# Point mutations in a minibinder against a DUF4097 domain-containing protein

The target was a DUF4097 domain-containing protein from Streptomycetaceae: MPTFDTPAPVRVVLNLMFGQVRIAASDRAETTVEAYPRDSDDQDDVQAAEQLRIEYADGWLLVNVPEPGGSGGAVIVVIAVPTGSSLHGRGMAADFLAVGELGECQLSTGLGRIGLDRTGSLQLTSSLGDITVGRAAGSVEATANRGNVHLRQVEGWATIRAMGDGDATVGKVRGVARMHTEKGAIRISRAHTDVEARTTQGGIDIGEVARGTVVAVTTFGNIRIGVAETTSARLSLDSAAGTVYTSLALLAAWEQADEFVRVQARTVIGDVVVERSCAE

The starting design was a 70-residue minibinder: SIKVKTRKDSDGYIVYTFTDDGNTATVRLKDGESPVAPVNARDKDGNLSTRSADFYDPDSVDATLRELGL

The site consisted largely of target loops and adjoining strands. The binder's sheet and loops covered a hydrophobic patch formed by target Phe18, Met92, Leu111 and Leu128, while its helix lay against target Ser127, Asn145 and Arg146. Binder Lys8 reached Asp44 in a target helix. All structures and binding outcomes described here were computed predictions, and none came from an assay.

## Y16I

Y16I, in the binder's second strand, was predicted to be tolerated. Tyr16 had touched target Phe18, Ala93 and Leu111, whereas isoleucine reached only Leu111. The ring therefore seemed dispensable, but the starting design remained the parent, the best design so far.

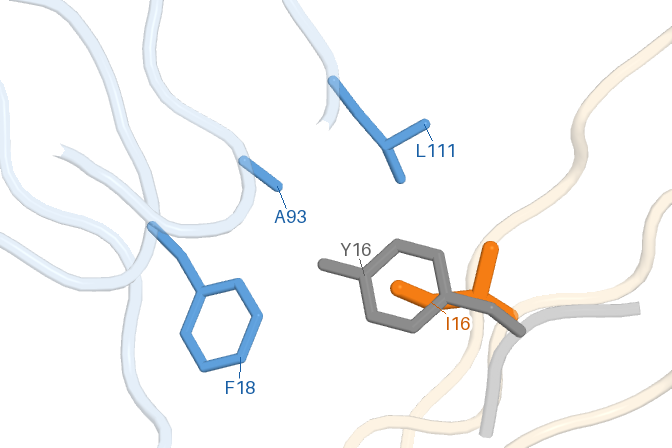
Y16I, with the old side chain in gray, the new one in orange, and target Phe18, Ala93 and Leu111 in blue. Here and below, any dashes link polar atoms that lie close in one sampled model; the text follows the consensus of the predictions, so the two can differ.

## Y56H

The loop mutant Y56H was predicted to bind worse and was set aside. Tyr56 had hydrogen-bonded to the backbone of target Leu16 and rested against Arg90, Gly91 and Met92. The mutant could not be placed reliably, but a smaller, more polar ring may suit this surface poorly.

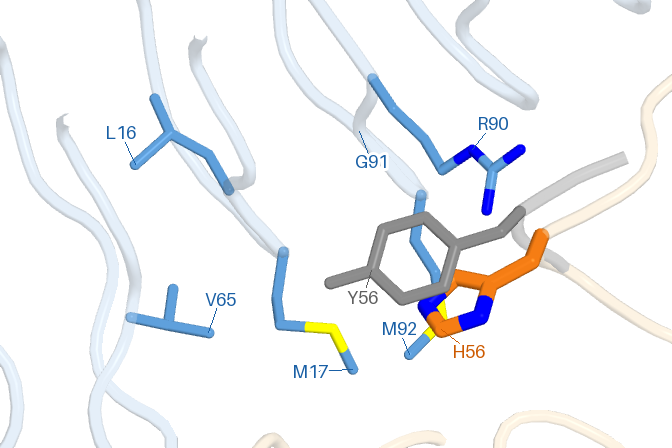
Y56H beside target Leu16, Arg90, Gly91 and Met92.

## K8Y

In the first strand, K8Y was predicted to be damaging and was not kept. Lys8 had formed a salt bridge with target Asp44, which neutral tyrosine cannot do. Loss of that pairing was a plausible cause, although the mutant's geometry was uncertain.

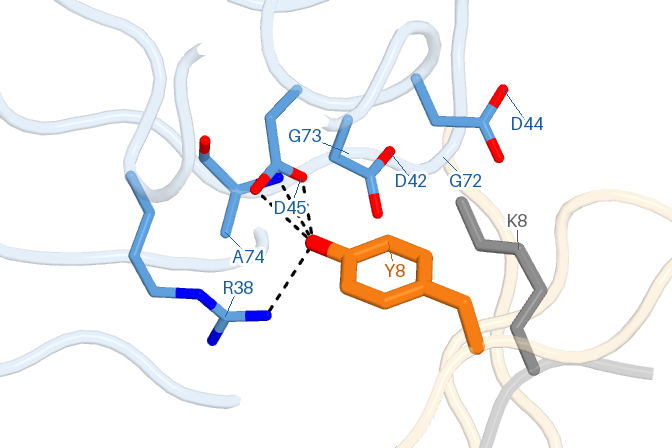
K8Y near target Asp42, Asp44 and Asp45.

## V61I

The helix mutation V61I was predicted to stabilize the complex and entered the parent. Valine had met only target Ser127, while isoleucine also reached Gly110 and Leu111. Its extra carbon probably filled space beside the hydrophobic patch, outweighing a lost contact between binder Pro58 and target Thr109.

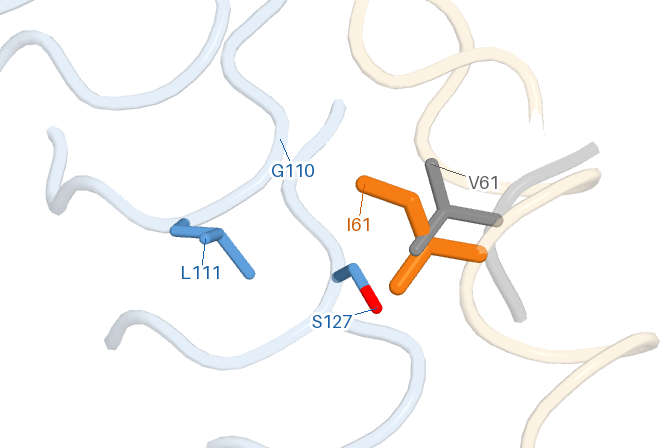
V61I with target Gly110, Leu111 and Ser127.

## L29M

L29M, in the third strand, left predicted binding about the same and was not adopted. Both side chains lay against target Phe18 and Met92, suggesting that either of these similarly sized hydrophobic residues could serve.

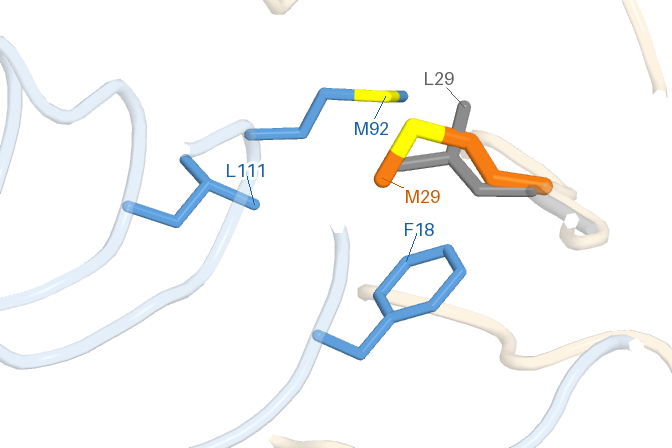
L29M beside target Phe18, Met92 and Leu111.

## D62G

D62G was predicted to destabilize the complex severely, so the parent stood. From the helix, Asp62 had contacted target Asn145 and formed a salt bridge with Arg146. No dependable arrangement emerged for the mutant. Glycine removes the interacting side chain and might also have loosened the helix.

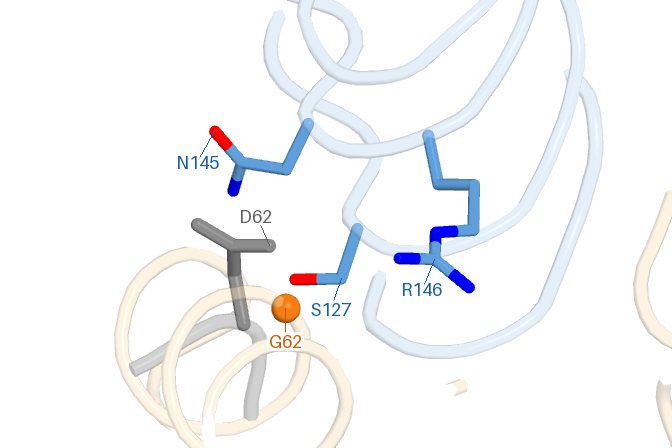
D62G with target Ser127, Asn145 and Arg146.

## I14F

The second-strand mutant I14F was superior by the score and became the parent. Phenylalanine preserved isoleucine's contact with target Phe18 and added Gly73, perhaps because a flat ring can lie close to the exposed backbone of a glycine-rich loop.

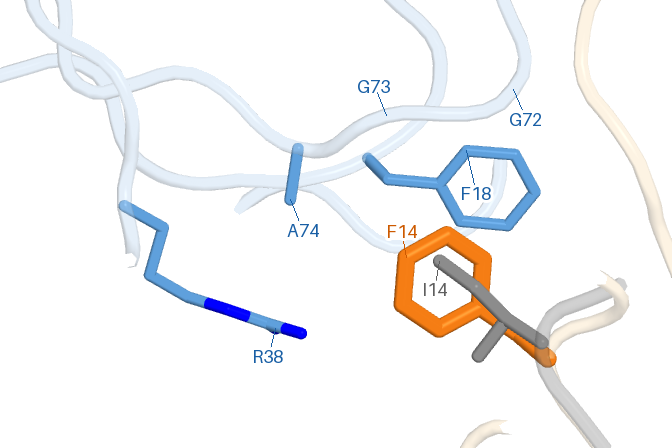
I14F near target Phe18, Gly72, Gly73 and Ala74.

## L65T

Much worse binding was predicted for L65T, which was discarded. Leu65, in the helix, had only grazed target Arg146, and the mutant's placement was unreliable, so contacts did not explain the large loss. Threonine, polar and β-branched, may have disturbed the helix or its packing within the binder.

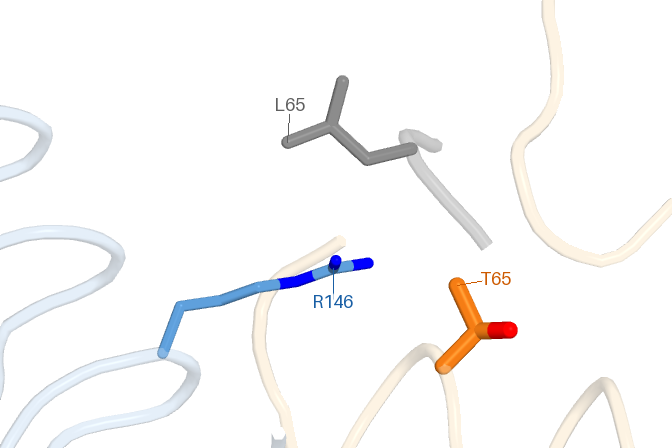
L65T near target Arg146, with the mutant superimposed on the parent's pose.

## D31A

The loop mutation D31A was predicted to be advantageous and was carried forward. Aspartate had touched target Met17, Ser71 and Gly72, and alanine retained only Gly72. Elsewhere, the backbone of binder Pro58 gained a hydrogen bond to target Ser127. The benefit may have come from removing a carboxylate that was partly shielded from water without a charged partner.

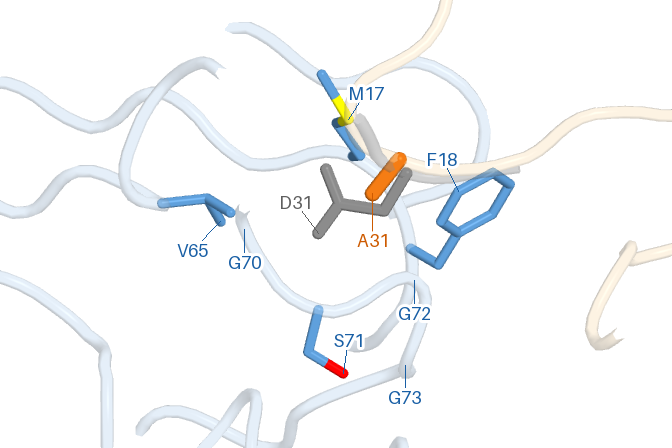
D31A beside target Met17, Ser71 and Gly72.

## F55M

F55M, also in a loop, was inferior by the score and was dropped. Phe55 had spanned target Met92 and Leu111, but methionine met only Met92. Binder Pro35 and Ile61 lost contacts with target Met92 and Leu111, respectively, and binder Tyr56 lost its hydrogen bond. The rigid ring thus appeared to organize the packing around it.

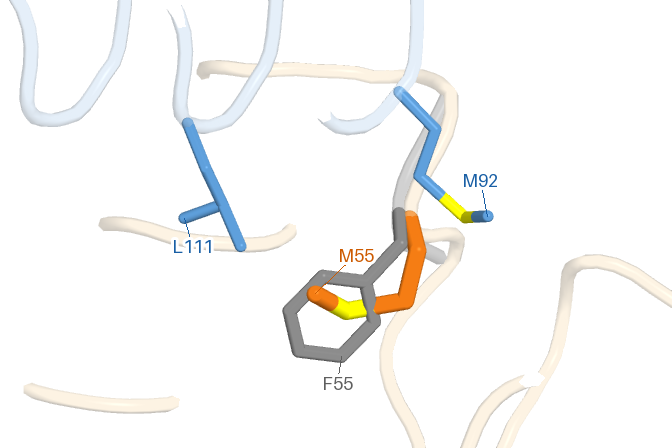
F55M with target Met92 and Leu111.

## T6E

The T6E mutant was predicted to bind better and replaced the parent. Thr6, in the first strand, had made no consistent target contact, whereas the longer, negatively charged glutamate formed a salt bridge with target Arg38, the likely source of the gain. Packing also shifted: binder Val4 and Tyr16 gained contacts, while Pro35 and Leu65 lost theirs.

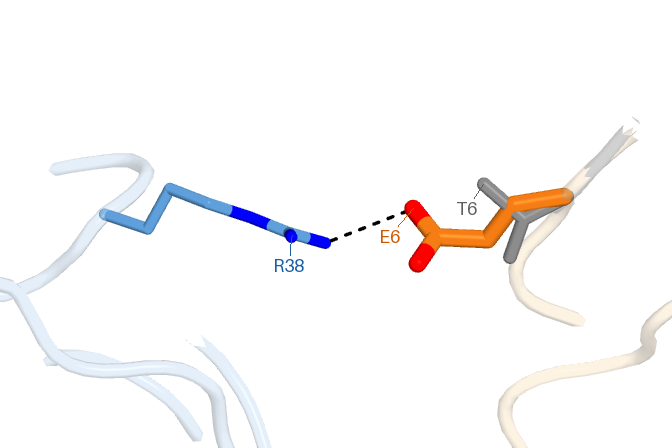
T6E and target Arg38.

## Y56F

Y56F was predicted to be tolerated, leaving the parent unchanged. Phenylalanine gave up the hydrogen bond to target Leu16 but still lay against Met17, Arg90, Gly91 and Met92. Taken with Y56H, this suggested that the hydrophobic six-membered ring mattered more than the hydroxyl.

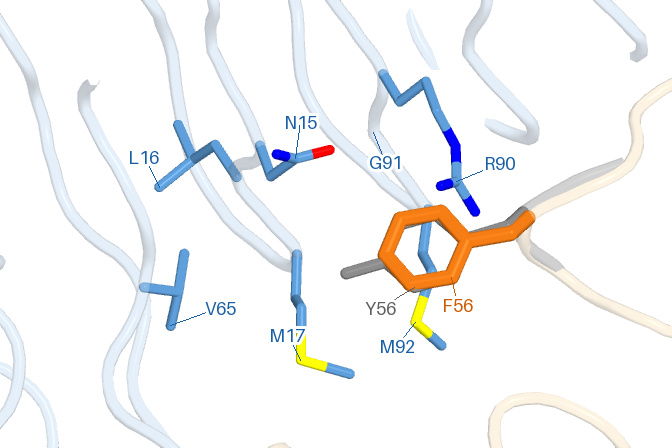
Y56F among target Leu16, Met17, Arg90, Gly91 and Met92.

## F14I

The reversion F14I was about level with the parent by the score, and Phe14 stayed. Isoleucine kept target Phe18 but lost Gly73 and Ala74, while binder Ala31 and Leu65 picked up contacts. The earlier advantage of phenylalanine may therefore have been modest or dependent on the surrounding sequence.

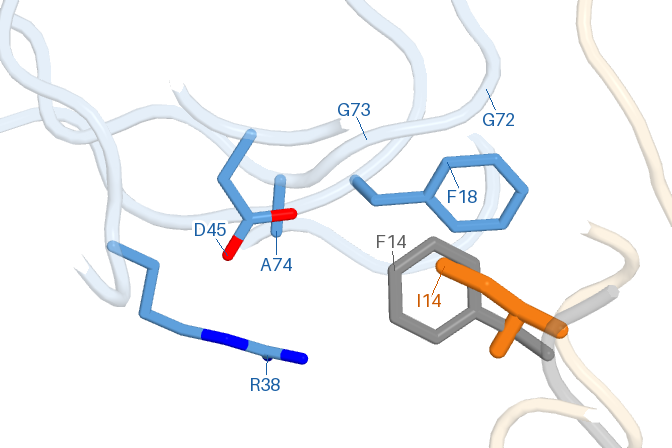
F14I near target Phe18, Gly73 and Ala74.

## D62N

Little change in binding was predicted for D62N, which was not retained. Asparagine still touched target Asn145 and replaced the salt bridge to Arg146 with a hydrogen bond. Loss of charge alone was thus unlikely to explain the result for D62G.

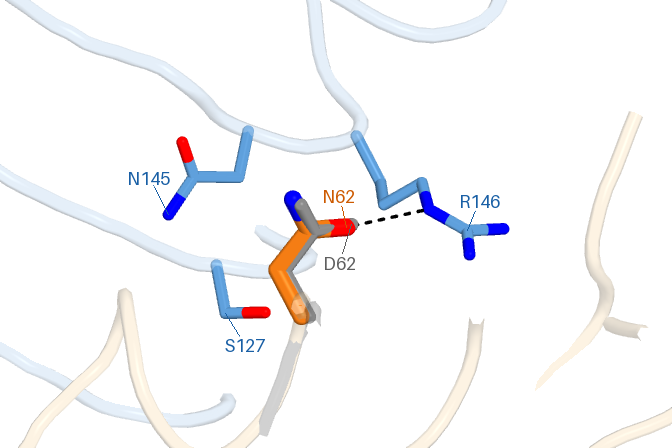
D62N beside target Ser127, Asn145 and Arg146.

## E33R

The loop charge reversal E33R was predicted to be neutral, and the parent was kept. Either residue merely brushed target Met17, consistent with a peripheral position. Binder Leu65 regained contact with target Arg146, and binder Tyr56 lost its hydrogen bond, again without evident cost.

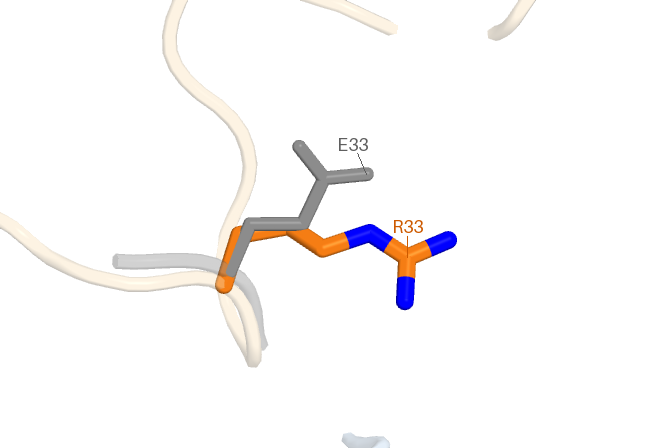
E33R, with no target residue near enough to be drawn.

## T6E+I14F+D31A+V61I

The best design overall combined the four retained mutations: SIKVKERKDSDGYFVYTFTDDGNTATVRLKAGESPVAPVNARDKDGNLSTRSADFYDPDSIDATLRELGL

It was predicted to bind far better than the starting design, and its interface was modelled with confidence.

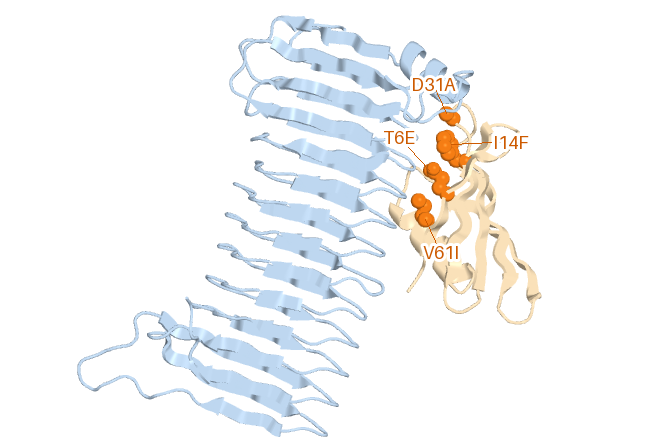
The final complex, with the target in pale blue, the binder in pale orange and the side chains of T6E+I14F+D31A+V61I as orange spheres.

## What the target asked of a binder

The predictions favored hydrophobic cover over target Phe18, Met92, Leu111 and Leu128, supplied by binder positions 2, 4, 14, 16, 18, 29 and 55. In the binder, they preferred phenylalanine to methionine at 55, tyrosine or phenylalanine at 56, isoleucine to valine at 61, and alanine to aspartate at 31. Positions 16 and 29 each accepted another hydrophobic residue, and the preference for phenylalanine at 14 was uncertain.

Around this patch, the predictions favored complementary polar groups: glutamate at binder position 6 for target Arg38, lysine at 8 for target Asp42, Asp44 and Asp45, and aspartate or asparagine at 62 for target Asn145 and Arg146. Binder Pro58 and Asp59 added hydrogen bonds to target Asn145 but were never varied. The substitutions to avoid, by prediction, were tyrosine at 8, methionine at 55, histidine at 56 and, above all, glycine at 62 or threonine in place of Leu65 in the binder's helix.